How does an antibody grip the face and edge of a β-sheet? On this TusA family sulfurtransferase from Clostridium, aromatic rings and methionines lie among charged side chains and exposed backbone groups. A binder must cover the greasy parts while replacing the water it strips from the polar ones.

All structures and binding outcomes here are computed predictions, not laboratory measurements.

Target: MSYYKMNIIGRINLSDYSNIHDYMEIIGPEDEFTVMMENSNEEDIQVLCNMLQTEKFNILEKGGSENGWLFIRANKKK

Starting antibody Fv: VH: QVQLVQSGAEVKKPGASVKVSCKASGYTFTSSFLNWVRQAPGQGLEWMGEIFLGSGRTYYDEKFQGRVTMTRDTSISTAYMELSRLRSDDTAVYYCARFDFQESIVFDYWGQGTTVTVSS VL: DIQMTQSPSFLSASVGDRVTITCRASQSILNYLAWYQQKPEKAPKRLIYKANRLDSGVPSRFSGSGSGTEFTLTISSLQPEDFATYYCQQHLRGPWTFGQGTKLEIK

Folding the sequences together gives this model.
Amino acid sequence: MSYYKMNIIGRINLSDYSNIHDYMEIIGPEDEFTVMMENSNEEDIQVLCNMLQTEKFNILEKGGSENGWLFIRANKKK
Amino acid sequence: QVQLVQSGAEVKKPGASVKVSCKASGYTFTSSFLNWVRQAPGQGLEWMGEIFLGSGRTYYDEKFQGRVTMTRDTSISTAYMELSRLRSDDTAVYYCARFDFQESIVFDYWGQGTTVTVSS
Amino acid sequence: DIQMTQSPSFLSASVGDRVTITCRASQSILNYLAWYQQKPEKAPKRLIYKANRLDSGVPSRFSGSGSGTEFTLTISSLQPEDFATYYCQQHLRGPWTFGQGTKLEIK
């Protein structure tokens, strides 16, 4: 099983969207993807979750830290 | 300042287990991954596995699956690596290392290392 | 798993020399390659990430290059403190893997 990680600092920008798309193309079934986010807002997190689900990822876990770090862990369906 | 301070050296017999601790300070413990890497005498670096300190989710290298357990106690900002059924070729220095999520997704801070000697 | 192979395993050089260490990946890792320096009885220290990005505080005599499967660490003018063992590591995806190391010794 392979697993991938990326980070986003601040608001999701065009470069982040492109990077997310590229990861979603290379991640295969059974692989995991974790996105760490710092200084993001709730709207951007929801946008990311929606993008992942649209591309047939399952949201396995999401959570936060006291100091503004958030994460989403996902895998690709079938 | 970010610091990772590991427990002291251990001498074990074959068949025993060892549990190494790694206490973190100077950053938010739960927003990072902690990795364990070992180095046998005169040998290279060997990645063993990692734990996400926020959730406790673990990923182990296949060669240690079934013998290694990585845990953490968030109340004291401490991670643990336990290796069971020790053999003489498990003699090594064991390091904990933090993943840097700024730009790189690589290890930026390392503990001082813990020497584990397995001998009969 | 992505296997990493360094060359050479041992290198003798003099202060002031230019040295080059190479690292080959068993499959493309894009530019996700890091270099570490390790001195005897010390933990490794990160030098370079993303193939060519120098870590903060690393002297400019260190440089990295490459992409895909072939990567190079270059030290343009060796200093006494540069005699150490150097490791490459891929950081594209887990399981994270290291090269076997290159020991740089004084001639």

Binder residues are marked HC (heavy chain) or LC (light chain), and unmarked residues belong to the target. Numbering is sequential along each chain.

## Step 1

Do HC F33W in CDR-H1 and HC I105T in CDR-H3 reduce the starting design's affinity?

Result: No, they greatly raise predicted affinity, and this variant becomes the current lead. The larger ring at HC 33 stays against K5 but leaves M36, while the smaller HC T105 only grazes K5, where isoleucine packs. Elsewhere, HC T30 gains a hydrogen bond to N67, HC E50 gains one to Y3, and HC F101 meets I9, though some packing on N67, F71 and R73 is lost. Neither substitution can be credited alone.

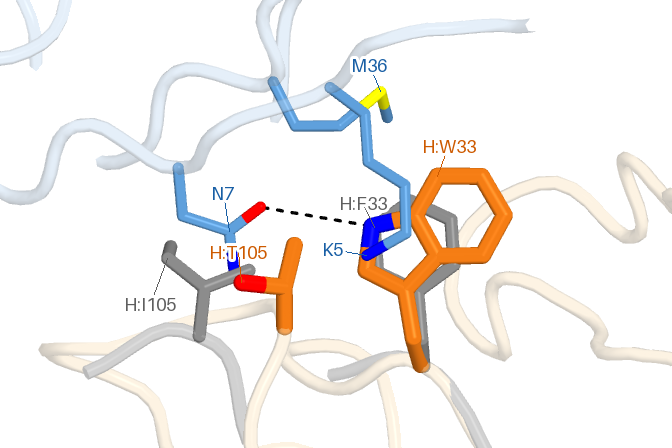
HC F33W and HC I105T, with old side chains in gray, new ones in orange, and target K5, N7 and M36 in blue. In every panel, a dashed line is a polar contact in that particular model; a bond that most other predictions lack is treated as absent in the text.

## Step 2

If we make HC S104G in CDR-H3 and LC R93S in CDR-L3, do we lose affinity?

Result: No, predicted affinity is kept, but a tie does not replace the current lead. Glycine gives up the hydrogen bonds from HC S104 to K5 and N7. Serine at LC 93 still rests on Y4, without arginine's hydrogen bond to it or its contact with S2. These polar links seem dispensable, perhaps because water can replace them.

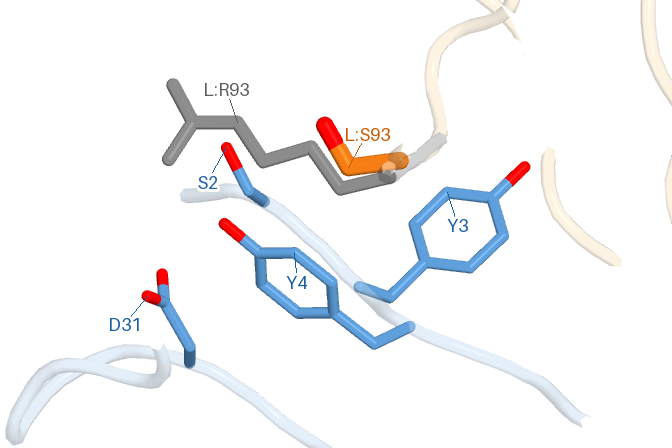
LC R93S with target S2, Y3 and Y4.

## Step 3

What's the verdict on HC T105W in CDR-H3?

Result: Unfavourable, with much weaker predicted binding. Threonine brushes K5, whereas tryptophan lies against M6, and neighbouring HC S104 loses its hold on K5 and N7. Since step 2 tolerates similar losses, the likelier problem is too much bulk beside the target strand.

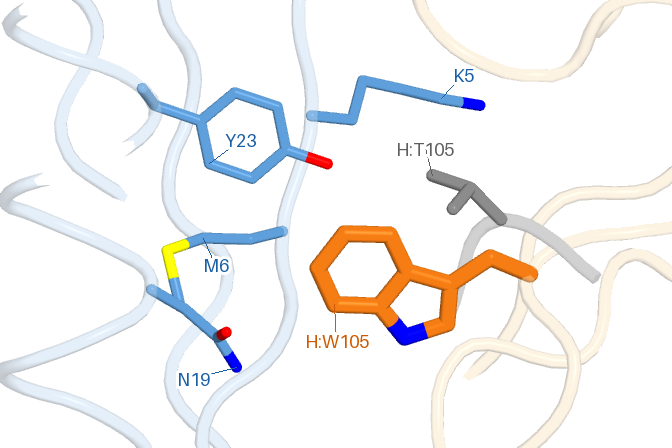
HC T105W with target K5, M6, N19 and Y23.

## Step 4

If we swap in HC Y59L in CDR-H2, does the binder hold on any differently?

Result: Not really; predicted binding is as before. Leucine keeps tyrosine's contact with Y3 but neither reaches M1 nor hydrogen-bonds to E32. Nonpolar cover for Y3 may be enough here.

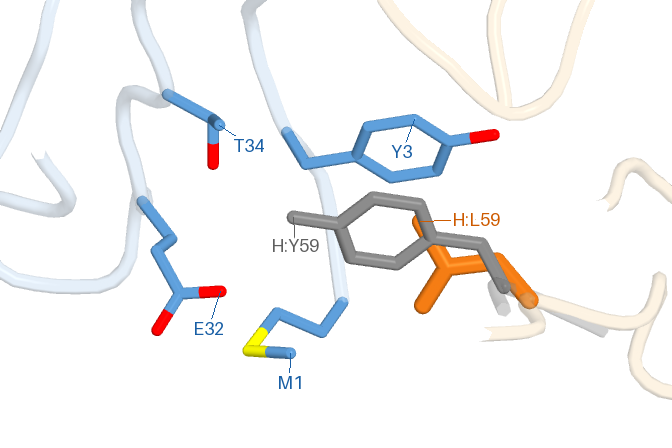
HC Y59L with target M1, Y3 and E32.

## Step 5

Claim: LC L92R with LC G94R, both in CDR-L3, improves on the current lead. Agree or disagree?

Result: Disagree; it is predicted to bind far worse. In the current lead, LC L92 nestles against Y4, Y23 and I26, and the backbone of LC G94 hydrogen-bonds to that of Y3. The variant cannot be placed reliably, so its contacts are unknown. Charge in a greasy patch, disturbed backbone pairing, or both could be responsible.

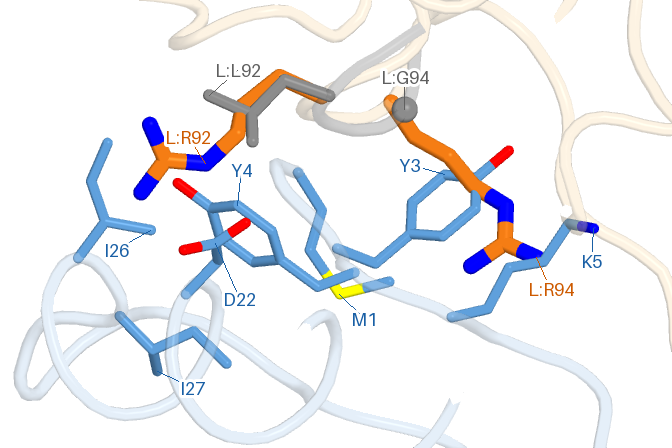
LC L92R and LC G94R laid onto the earlier design's pose, with target Y3, Y4 and I26.

## Step 6

Do HC W33Q in CDR-H1 and LC Y32N in CDR-L1 reduce affinity?

Result: Yes, predicted affinity drops sharply. Glutamine at HC 33 replaces ring packing on K5 with a hydrogen bond and touches M36. LC Y32 hydrogen-bonds to N19 and D22 and lies against D22 and Y23, whereas asparagine only hydrogen-bonds to Y23. The binder also shifts, losing contacts at N67 and W69. Smaller amides probably cannot replace the aromatic surface, though either substitution could dominate.

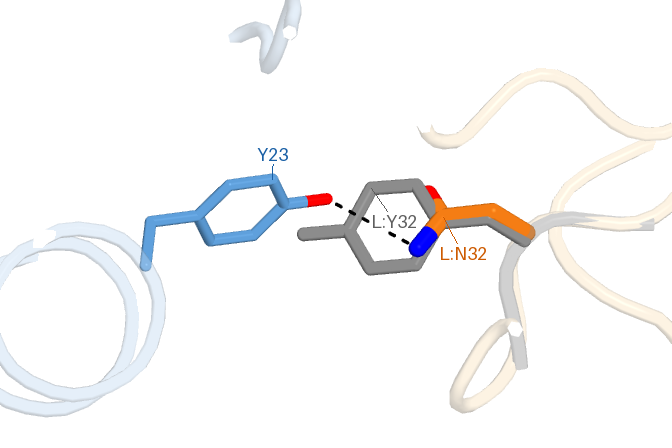
LC Y32N with target Y23, the old binder laid onto the new pose.

## Step 7

If we make LC L30Y in CDR-L1, do we lose affinity?

Result: No, modelled affinity holds. Leucine touches D22 and I26, while tyrosine keeps only I26. Nearby LC Y32 loses its hydrogen bonds to N19 and D22, which suggests that they contribute little.

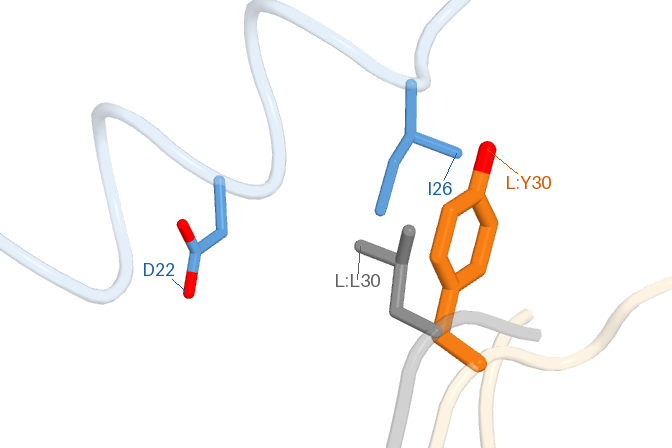
LC L30Y with target D22 and I26.

## Step 8

What's the verdict on HC W33A in CDR-H1 with HC F52R in CDR-H2?

Result: Unfavourable, with far weaker predicted binding. The rings covering K5 and M36 both go, and no trustworthy placement emerges to show new contacts. Alanine plausibly leaves a gap while arginine brings charge to a nonpolar spot, but their effects cannot be separated.

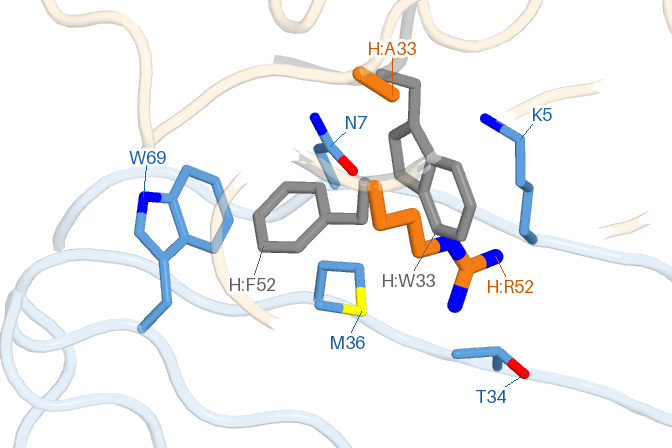
HC W33A and HC F52R laid onto the earlier design's pose, with target K5, M36 and W69.

## Step 9

If we swap in HC R57L in CDR-H2, does the binder's grip change?

Result: Not really; the computed grip is about the same. Arginine forms a salt bridge with E32 but sits near positively charged R73, while leucine merely skims T34 and R73. Losing an attraction and a repulsion together may even out.

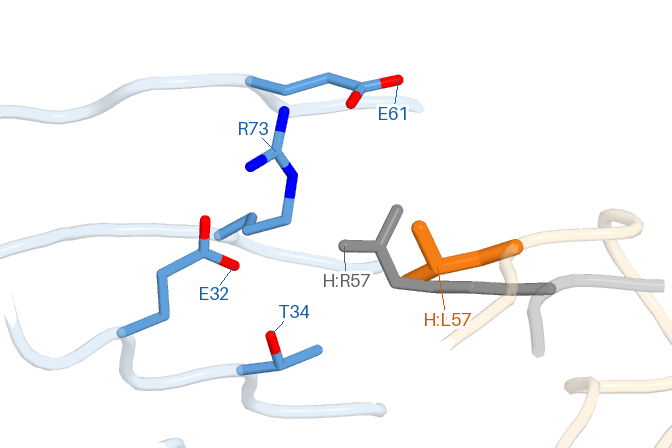
HC R57L with target E32, T34 and R73.

## Step 10

Claim: HC G54Y in CDR-H2 makes a better binder than the current lead. Agree or disagree?

Result: Agree, it is predicted to bind better and becomes the current lead. Glycine makes no lasting contact. Tyrosine lies against G64, W69 and F71 and hydrogen-bonds to the G64 backbone, while HC F52 regains F71. Covering this aromatic patch apparently outweighs the hydrogen bonds lost by HC T30 and HC S104.

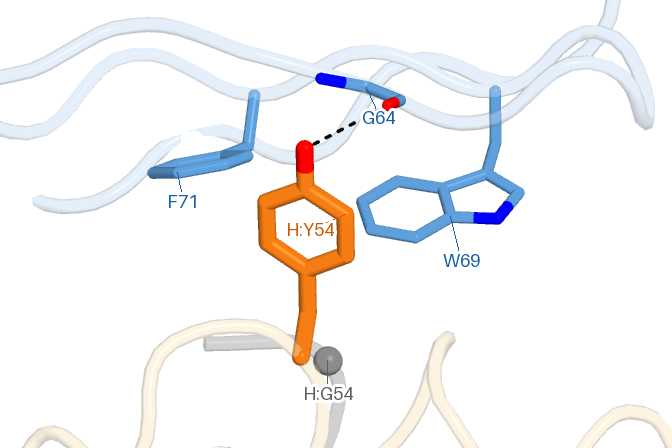
HC G54Y with target G64, W69 and F71, the old binder laid onto the new pose.

## Step 11

Do HC L34M in CDR-H1 and HC R57Y in CDR-H2 reduce affinity?

Result: No, they leave predicted affinity about as it is. Neither residue at HC 34 steadily touches the target. At HC 57, tyrosine turns the E32 salt bridge into a hydrogen bond and rests on R73 without charge repulsion, seemingly an even trade.

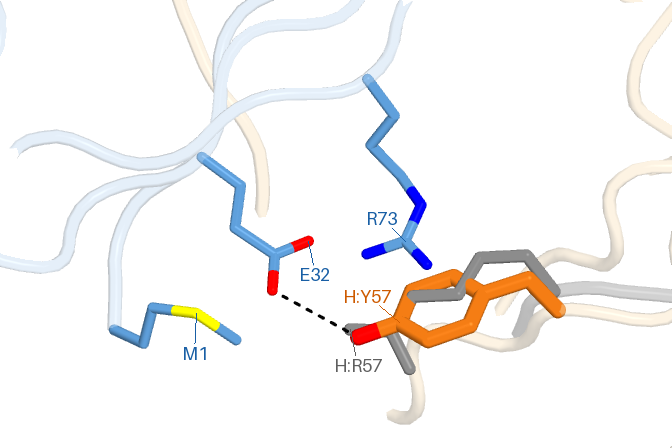
HC R57Y with target M1, E32 and R73.

## Step 12

If we make HC S31A in CDR-H1 and HC Y59F in CDR-H2, do we lose affinity?

Result: No, affinity is expected to hold. Each substitution removes a hydroxyl. Alanine touches W69 as serine does, and phenylalanine keeps M1 and Y3 but lets go of E32. As in step 4, the hydrogen bond to E32 looks optional.

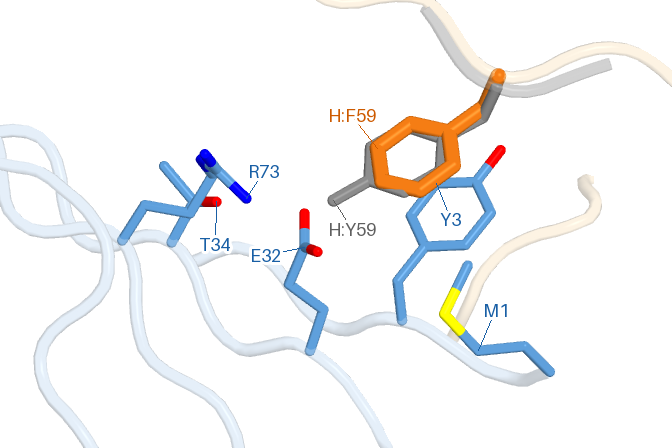
HC Y59F with target M1, Y3 and E32.

## Step 13

What's the verdict on HC T30S in CDR-H1 with HC Y54W in CDR-H2?

Result: Neutral. Predicted binding is essentially unchanged. Serine, like threonine, only grazes W69. Tryptophan loses the hydrogen bond to G64 but still covers G64, W69 and F71 and extends to G63, suggesting that the ring matters more than the hydroxyl.

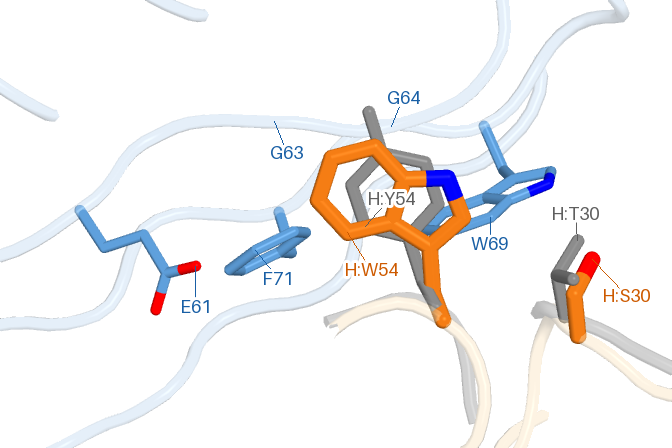
HC T30S and HC Y54W with target G63, G64, W69 and F71.

## Step 14

If we swap in HC S55N in CDR-H2, does the binder hold on any differently?

Result: Not really; modelled binding stays level. Serine hardly reaches E61, whereas the longer asparagine hydrogen-bonds to it. The new bond may only repay the cost of displacing water.

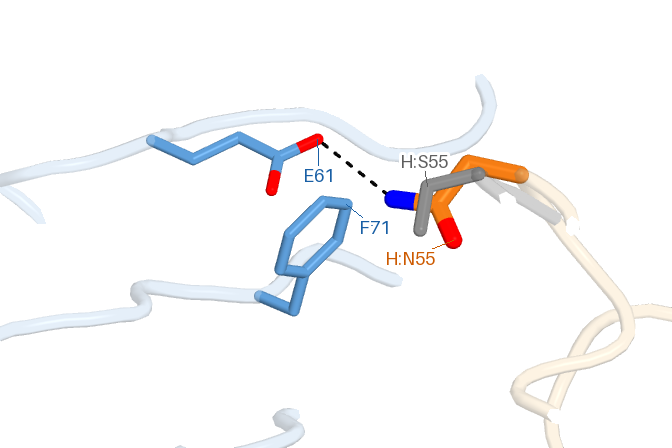
HC S55N with target E61 and F71.

## Step 15

Claim: HC R57L in CDR-H2, now alongside HC Y54, improves on the current lead. Agree or disagree?

Result: Disagree; predicted binding is about equal. Leucine now settles against R73, and again both the E32 salt bridge and the repulsion from R73 disappear. This fits the balance inferred in step 9.

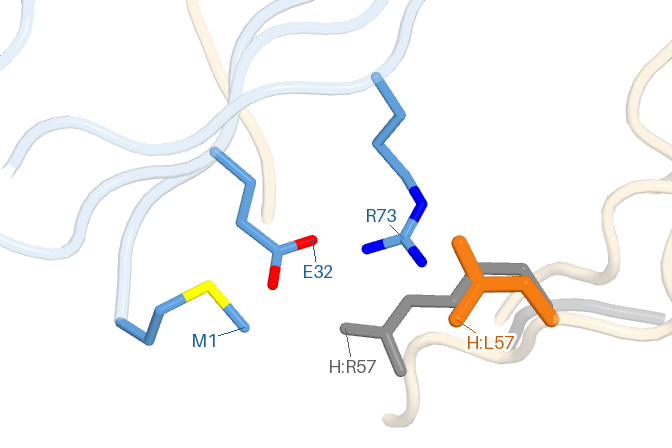
HC R57L with target M1, E32 and R73.

## Step 16

Does HC Q102A in CDR-H3 reduce affinity?

Result: No, computed affinity stays much the same. Glutamine and alanine both just brush I9, so the amide probably adds little.

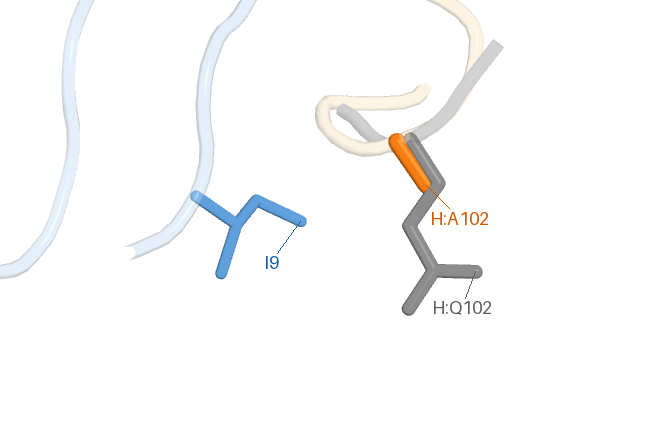
HC Q102A with target I9.

## Step 17

If we make LC P95L in CDR-L3, do we lose affinity?

Result: Yes, predicted affinity falls. Proline lightly touches M1 and Y3, and leucine only Y3, so direct contacts explain little. HC W33 gains contact with T34, but LC L92 comes away from Y4. Proline's rigid ring may hold CDR-L3 in a shape that fits the target strand.

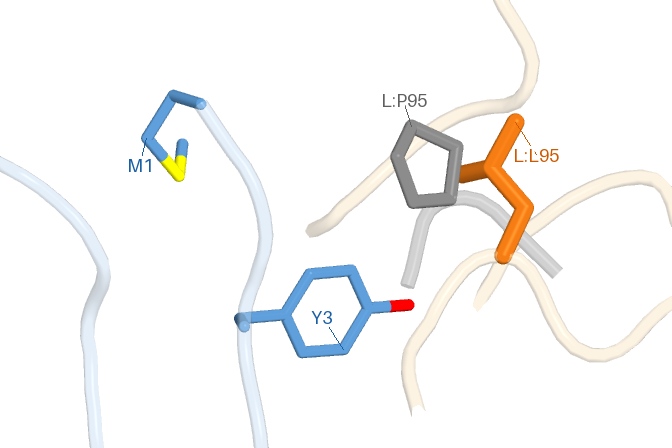
LC P95L with target M1 and Y3.

## Step 18

What's the verdict on HC T30Y in CDR-H1?

Result: Neutral, with predicted binding about unchanged. Threonine skims W69, while tyrosine rests on it and hydrogen-bonds to N67. The contacts do not explain why this brings no gain.

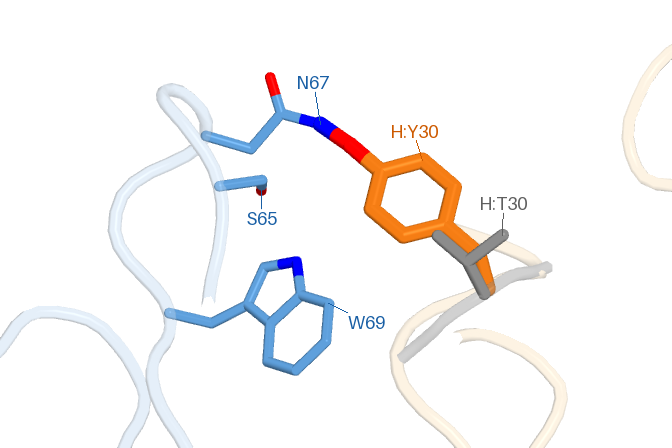
HC T30Y with target S65, N67 and W69.

## What the target wants

The best design overall comes from step 10 and carries HC F33W, HC G54Y and HC I105T. It is predicted to bind far better than the start, with moderate confidence in the modelled interface.

Final design: VH: QVQLVQSGAEVKKPGASVKVSCKASGYTFTSSWLNWVRQAPGQGLEWMGEIFLYSGRTYYDEKFQGRVTMTRDTSISTAYMELSRLRSDDTAVYYCARFDFQESTVFDYWGQGTTVTVSS VL: DIQMTQSPSFLSASVGDRVTITCRASQSILNYLAWYQQKPEKAPKRLIYKANRLDSGVPSRFSGSGSGTEFTLTISSLQPEDFATYYCQQHLRGPWTFGQGTKLEIK

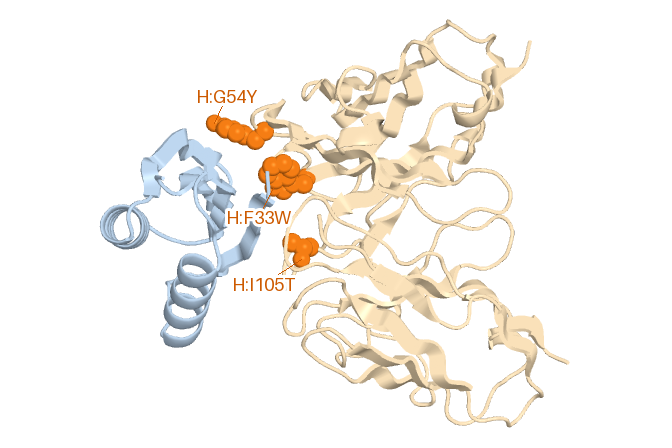
The final complex, with the target in pale blue, the binder in pale orange, and side chains that differ from the start as orange spheres.

The predictions favour aromatic cover over the sheet. A large ring at HC 54, tyrosine or tryptophan, suits the patch formed by G64, W69 and F71, next to HC F52 on M36. Around K5, the favoured arrangement combines HC W33, HC F99 and LC W96 with a salt bridge from HC E50 and a compact threonine at HC 105. Of these, HC W33 and HC T105 show their benefit only as a pair, and the others are never varied.

Along the target's first strand, the favoured design keeps backbone hydrogen bonds from LC G94 to Y3 and from HC F101 to N7. It also retains proline at LC 95, nonpolar LC L92 against Y4 and I26, and aromatic LC Y32 against Y23.

The predictions disfavour tryptophan at HC 105 and leucine at LC 95. From paired substitutions, they also warn against arginines at LC 92 and LC 94, and against replacing the rings at HC 33, HC 52 and LC 32 with small, polar or charged groups. HC 30, 31, 55, 57, 59, 102 and 104 and LC 30 and 93 tolerate the substitutions tried, and adding or removing a hydrogen bond at such positions makes little difference to predicted binding.